Mutating a nanobody against the phosphocarrier protein HPr

The target was the bacterial phosphocarrier protein HPr.

Target sequence: MTEQTRTVLITNRRGLHARASAKFVTLASTQPCEVRVAKDGSTVTGTSIMGLMMLGAAMGDTITISAAGDGADVTVEALAALVEAKFGED

Starting nanobody, numbered sequentially along the chain: EVQLVESGGGVVQPGGSLRLSCAASGFTGIIDAMYWYRQAAGIERELIASIYEGGVTGYVDSVKGRFTISRDNSENTMYLQMNSLRAEDTGLYYCAAMILERGRFVMYWGQGTLVTVSS

Backbone model:
């Protein structure tokens, strides 16, 4: 099983705040693999809103999205696309 | 009850085009985002395109430049224009919606429409 990772830049104005984190968690729970998110040496599950908010990822920060197992590549790609779409906000 | 109804699937030759539609009804909240997923036999369902309130779109690499997602908010209908279709695009295409209901996001799914790309 190959771990897949994607590092993405946070470009929405409010960063990984409550609404963005809720969108991330909702999308992550539809994926075939367990998702993890890392920033600055801290790693949280991609299905914890409070965990994601505690990372403190602001506009201009990067986060690393990872998953392992069957479907890991489509999993990280889908979540990276959400971040690249600025969580559907400014 | 929330319903998402896909249409527009069919059989097409490689290099051809199809336009899928997804009509949403029965919701009480705000549709925050709508999505297209696809599932080929023996493979995990994958997100391929997304569109958000305000018109922001997202695509996975395998469909960028070939597929275009769009939305008519007045009718709560989403479309997927699929061009330059390949055999690997064959699968069941699902519409999904992320709806904000009573302060939380809920994901709803359609039943899917079949796309077959055959030589």
């Amino acid at each position: 099983m190959t771990e897949q990772t994607r590092t993405v830049l946070i470009t929405n104005r409010r960063g990984l705040h409550a609404r963005a984190s809720a969108k991330f968690v909702t999308l992550a729970s539809t994926q075939p693999c367990e998702v993890r998110v890392a920033k600055d040496g801290s790693t949280v599950t991609g299905t914890s809103i409070m965990g994601l908010m505690m990372l403190g990822a602001a506009m201009g920060d990067t986060i690393t999205i990872s998953a392992a197992g069957d479907g890991a590549d489509v999993t990280v790609e889908a979540l990276a696309a959400l971040v690249e779409a600025k969580f559907g906000e400014d | 009850e929330v319903q998402l109804v896909e249409s527009g699937g069919g059989v097409v030759q490689p290099g051809g085009s199809l336009r899928l539609s997804c009509a949403a009804s029965g919701f009480t909240g705000i549709i925050d985002a709508m999505y297209w997923y696809r599932q080929a036999a023996g493979i995990e369902r994958e997100l391929i395109a997304s569109i958000y309130e305000g018109g922001v779109t997202g695509y996975v690499d395998s469909v960028k430049g070939r597929f275009t997602i769009s939305r008519d908010n007045s009718e709560n209908t989403m479309y997927l224009q699929m061009n330059s279709l390949r055999a690997e695009d064959t699968g069941l295409y699902y519409c999904a919606a992320m709806i904000l209901e009573r302060g939380r996001f809920v994901m709803y799914w359609g039943q899917g429409t079949l796309v077959t790309v055959s030589s």

All structures and binding effects were evaluated in silico, and none was measured.

Where Y52N was made, the nanobody's predicted affinity slipped. Tyr52, in CDR2, had rested against the target's Leu82, Ala85 and Gly88, and the mutant could not be placed on HPr with confidence. A short, polar asparagine probably could not cover that nonpolar patch as a ring did.

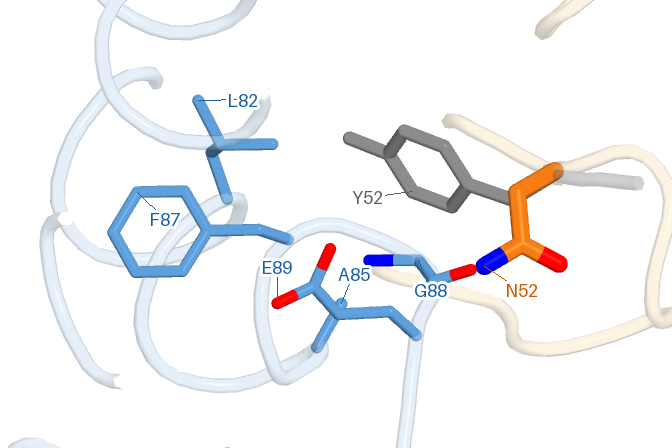
Y52N laid onto the parent's pose near target Leu82, Ala85 and Gly88, with the old side chain gray, the new one orange and target residues blue. Each close-up shows one of several predicted models, with close polar atoms joined by dashes; the text goes by what most predictions agree on, which may be fewer bonds.

The Y52W/F105W mutant's engagement with the target likely faded. Besides replacing Tyr52, it enlarged Phe105 in CDR3, which had lain against the target's Arg19, Ala22, Lys23 and Thr26. No reliable pose emerged, and either tryptophan could have been responsible.

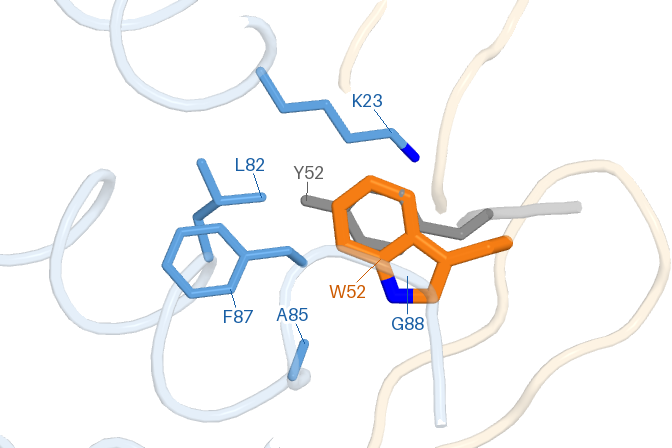
Y52W beside target Lys23, Leu82, Ala85 and Gly88.

Given Y52W alone, the mutant was expected to fall short of the parent sequence in binding. Its pose was again uncertain. Tryptophan at 52 was thus enough for a loss, suggesting that the patch around target Leu82 needed more than just an aromatic side chain.

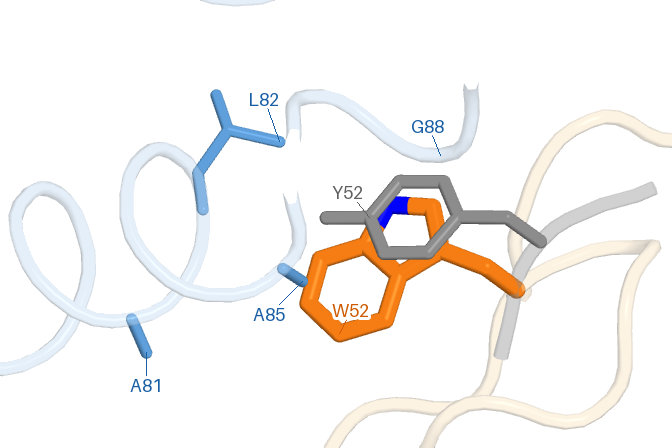
Y52W beside target Ala81, Leu82, Ala85 and Gly88.

The Y52R/F105Y mutant was predicted to bind less tightly than the parent sequence. It put a flexible, charged chain where Tyr52 had met nonpolar groups, and added a hydroxyl to the ring at 105. Without a trustworthy pose, the cause remained open.

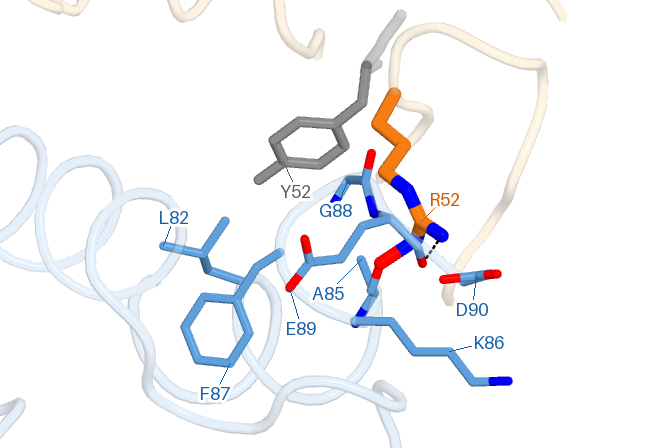
Y52R near target Leu82, Ala85, Lys86 and Asp90.

With V56R, computed binding went up. Val56 in CDR2 had touched only the target's Ala85. Arginine lay against target Ala85 and Lys86, hydrogen-bonded to the backbone of Ala85 and Glu89, and formed a salt bridge with Asp90. These gains apparently outweighed the nearby positive charge of Lys86. This mutant became the parent sequence.

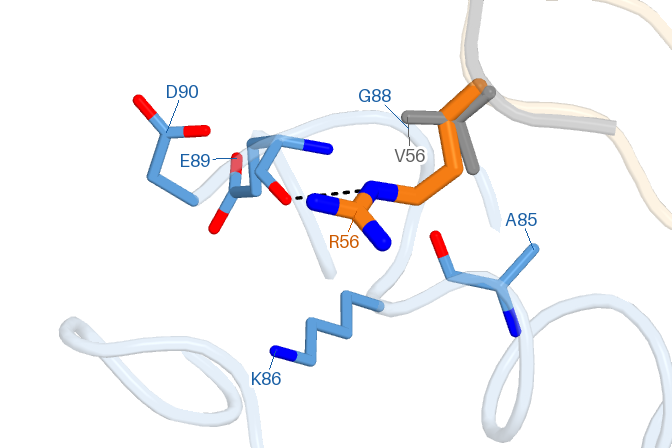
V56R with target Ala85, Lys86, Glu89 and Asp90.

Where F105K was made, modelled affinity dropped, and no dependable pose was found. In this parent, Phe105 had contacted the target's Arg19, Ala22 and Lys23. A lysine there would plausibly have been repelled by the two basic residues.

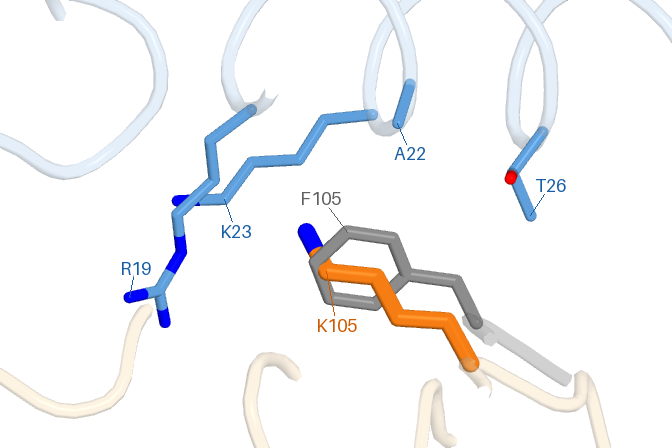
F105K laid onto the parent's pose, by target Arg19, Ala22, Lys23 and Thr26.

The D32S/Y59S mutant's engagement with HPr likely faded sharply. Asp32 in CDR1 had formed salt bridges with target Arg19 and Lys23, whereas the nanobody's Tyr59 had no stable contact with HPr. Losing the charge was the obvious suspect, but the pose was unresolved, and Tyr59 might have supported the nanobody's own structure.

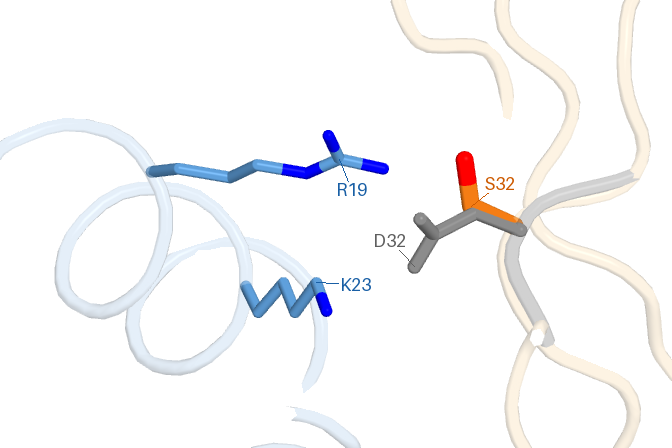
D32S laid onto the parent's pose, by target Arg19 and Lys23.

Given R56K/G58Y/F105V, the mutant was expected to surpass the parent sequence in binding. Gly58 in CDR2 had made no lasting contact, but Tyr58 spread across Glu77, Ala78 and Ala81 on a target helix. Lys56 gave up the arginine's polar bonds and leaned on target Glu84 and Ala85. Val105 kept target Ala22 and Lys23 while trading Arg19 for Thr26.

The nanobody also shifted. Its Val60 reached target Val74 and its Leu100 reached target Lys23, while its Asp32, Glu44 and Glu46 let go of target Arg19, Pro32 and Val74, respectively. The new ring offered an appealing explanation, but no single mutation could take the credit. All three were carried forward.

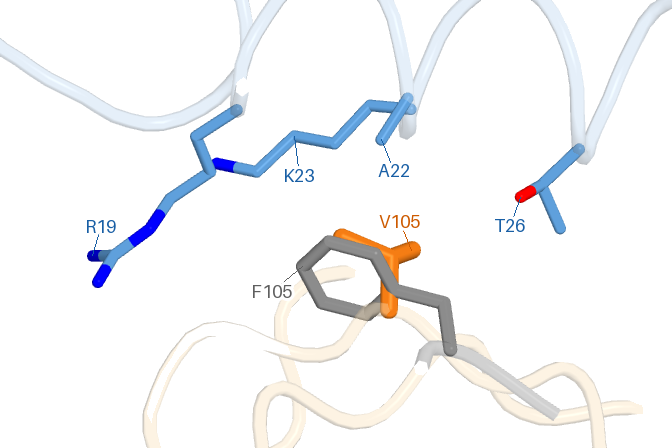
F105V with target Arg19, Ala22, Lys23 and Thr26.

The L100D/V105W mutant was predicted to bind far less tightly than the new parent sequence, and it had no convincing pose. Both replaced CDR3 residues had touched target Lys23. Aspartate might have suited that basic neighbour, but burying its charge or accommodating the bulky tryptophan may have cost more.

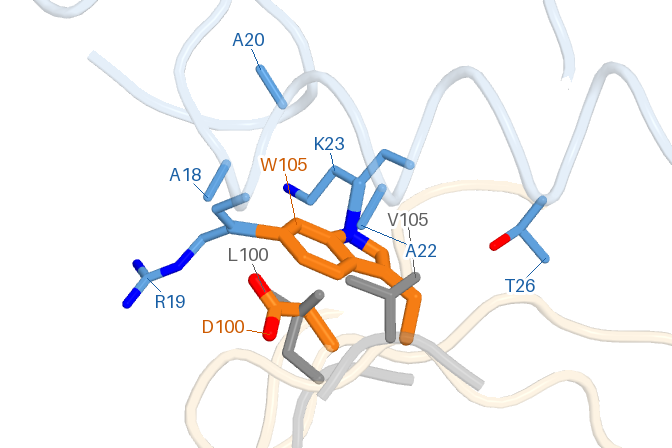
L100D/V105W near target Arg19, Ala22, Lys23 and Thr26.

With Y52W/L100F, computed binding went down. Trp52 still met target Leu82 and Ala85, and Phe100 touched target Arg19 instead of Lys23. The nanobody's Asp32 regained its salt bridge to Arg19, and its Met107 reached target Thr30. These contacts did not explain the loss, although Y52W had already fared poorly alone.

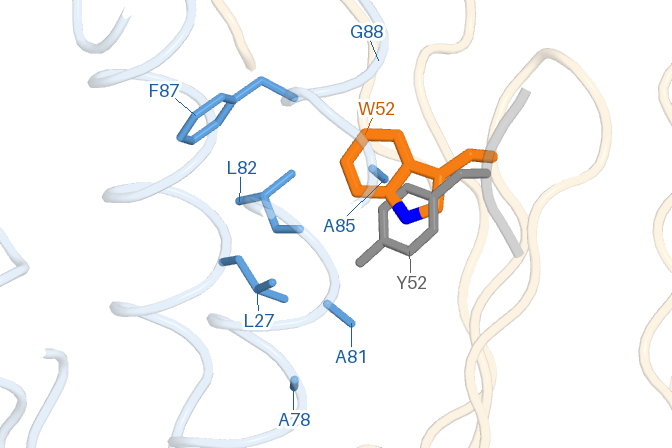
Y52W among target Leu27, Ala81, Leu82 and Ala85.

Where K56V/L100S was made, predicted affinity climbed. Back as valine, position 56 kept target Ala85 and released Glu84. Ser100 only grazed target Arg19 and Lys23, where leucine had pressed on Lys23. The lighter contact did not account for the gain, though a small polar residue may have sat more easily beside those charges. The pair joined the parent sequence.

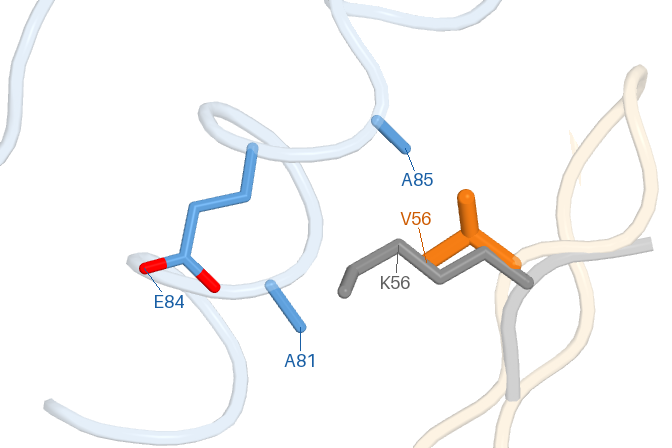
K56V with target Ala81, Glu84 and Ala85.

The E53D/V105F/V106G mutant's engagement likely weakened greatly. Asp53 lost the faint touch that Glu53 had on target Gly88, and Gly106, like the valine before it, only brushed target Thr26. Phe105 held target Ala22 and Lys23 but exchanged Thr26 for Arg19. The larger ring or a more flexible CDR3 could have been responsible.

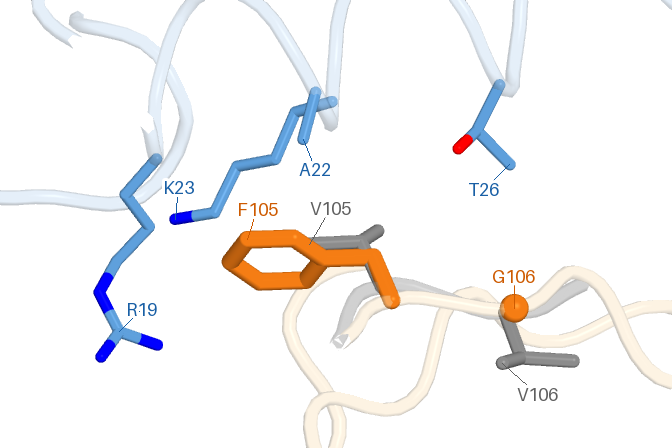
V105F/V106G by target Arg19, Ala22, Lys23 and Thr26.

Given A33I/V56R, the mutant was expected to fall far short of the parent sequence in binding. Ala33 in CDR1 had made no steady contact, and Ile33 merely skimmed target Lys23 and Leu82. Arg56 met target Ala85 and the like-charged Lys86, this time without a salt bridge to Asp90.

The pose moved as well. The nanobody's Asp32 switched from target Lys23 to Arg19, and its Tyr52 gained target Phe87 and Gly88. Its Tyr35 left target Leu27, and its Tyr37 lost a hydrogen bond to target Thr30, which may have made the shift a poor trade.

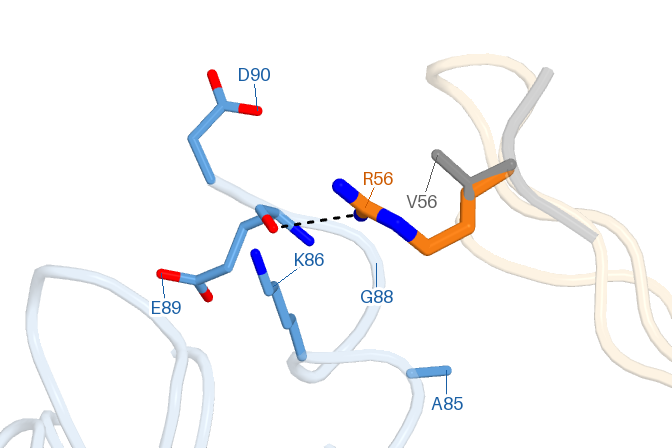
V56R near target Ala85, Lys86 and Asp90, with the parent laid onto the mutant's pose.

The V105F mutant was predicted to bind much less tightly than the parent sequence. Valine had fitted against target Ala22, Lys23 and Thr26, and with phenylalanine the complex could not be modelled confidently. The starting residue was now a liability on its own, perhaps because the pose that came with Tyr58 and Val105 left too little room.

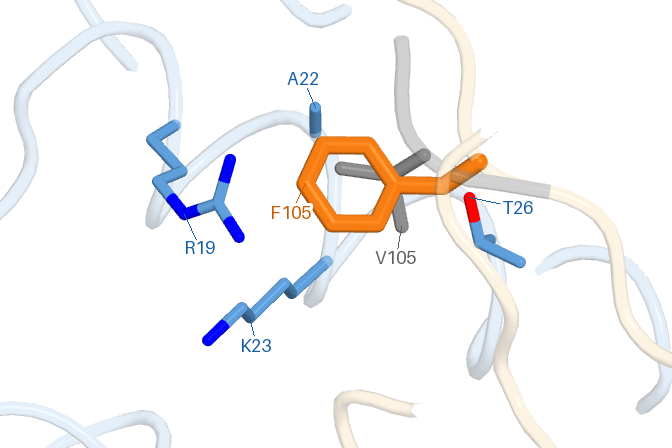
V105F beside target Arg19, Ala22, Lys23 and Thr26.

With Y58N, modelled binding declined. Tyrosine had covered target Glu77, Ala78 and Ala81, while asparagine reached only Ala81. This single mutation suggested that a broad ring suited the shallow surface left by the helix's alanines.

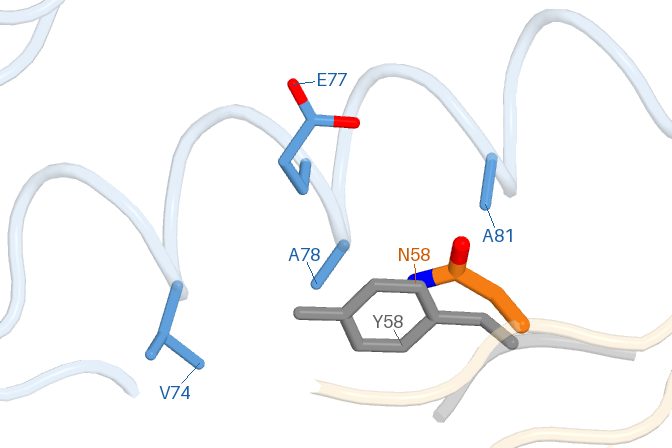
Y58N with target Val74, Glu77, Ala78 and Ala81.

Where A33I was made alone, predicted affinity fell steeply. Isoleucine added only a glancing touch on target Leu82. The nanobody's Tyr52 lost target Ala81, and its Asp32 gained a salt bridge to target Arg19. Such modest changes hardly explained so large a drop, but the branched side chain may have crowded the nanobody's own loops.

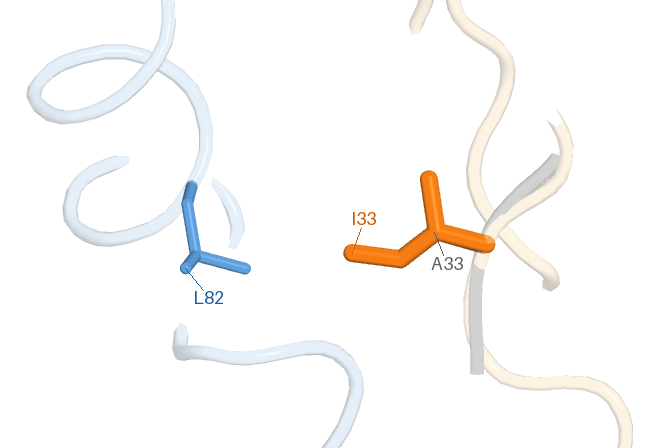
A33I beside target Leu82.

The Y35W/S100G/V105T mutant's hold on the target likely faded badly, and no credible pose was obtained. It enlarged the ring that had rested on target Leu27, removed the serine near target Arg19 and Lys23, and put a hydroxyl into the nonpolar contact made by Val105. Any of these could have contributed.

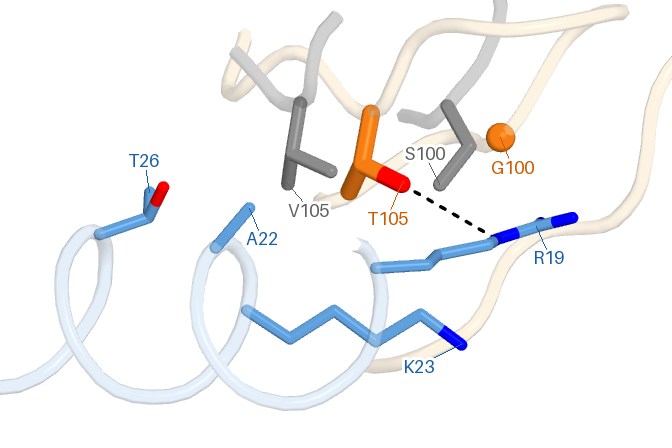
S100G/V105T near target Arg19, Ala22, Lys23 and Thr26.

Given V56R/V105F, the mutant was expected to bind far more weakly than the parent sequence. Arg56 hydrogen-bonded to the backbone of target Ala85 but sat near the positive Lys86, and Phe105 added target Arg19 to the valine's contacts. In a shifted pose, the nanobody's Asp32 paired with target Arg19, its Tyr52 reached target Gly88, and its Tyr58 hydrogen-bonded to target Glu77. However, its Tyr35 and Tyr37 came away from target Leu27 and Thr30, losses that may have outweighed those gains.

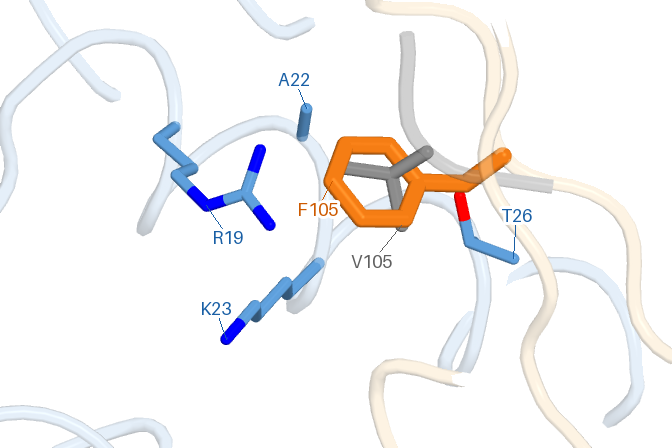
V105F with target Arg19, Ala22, Lys23 and Thr26.

The best design overall was the parent sequence produced by K56V/L100S. It differed from the start by G58Y/L100S/F105V and was predicted to bind far better, with moderate confidence in its modelled interface.

Final sequence: EVQLVESGGGVVQPGGSLRLSCAASGFTGIIDAMYWYRQAAGIERELIASIYEGGVTYYVDSVKGRFTISRDNSENTMYLQMNSLRAEDTGLYYCAAMISERGRVVMYWGQGTLVTVSS

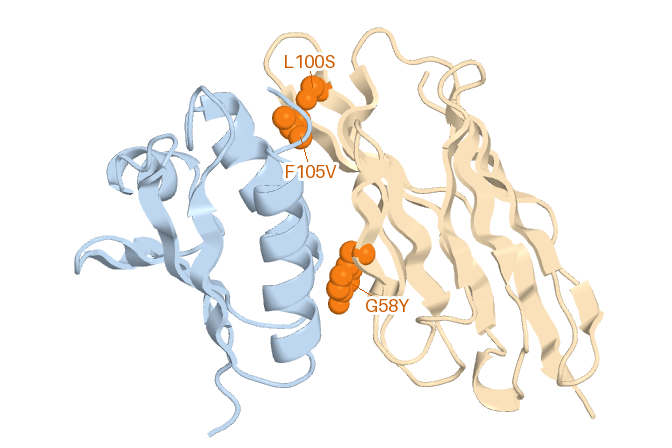
The final complex, with HPr pale blue, the nanobody pale orange and the side chains that differed from the start as orange spheres.

The predictions favored a binder that covered HPr's helices with well-sized aromatic and nonpolar side chains. On one side, the nanobody's Tyr58 lay over target Glu77, Ala78 and Ala81, its Tyr52 over Ala81, Leu82 and Ala85, and its Val60 against Val74. On the other, its compact Val105 fitted against target Ala22, Lys23 and Thr26, with its Met98 and Met107 also on Thr26 and its acidic Asp32 paired with Lys23. The binder's Tyr35 met target Leu27, while its Tyr37 and Trp109 held target Thr30.

Valine at binder position 56 and serine at 100 were favored as a pair. Arginine at 56 helped in the starting design, where it reached target Asp90, and was later reintroduced only alongside mutations that were harmful alone. The predictions argued against asparagine or tryptophan at 52, asparagine at 58, isoleucine at 33, lysine at 105 and, in the final background, phenylalanine at 105. Nor did they reward extra contacts as such: every mutant that restored the salt bridge to target Arg19 was predicted to bind less well than its parent.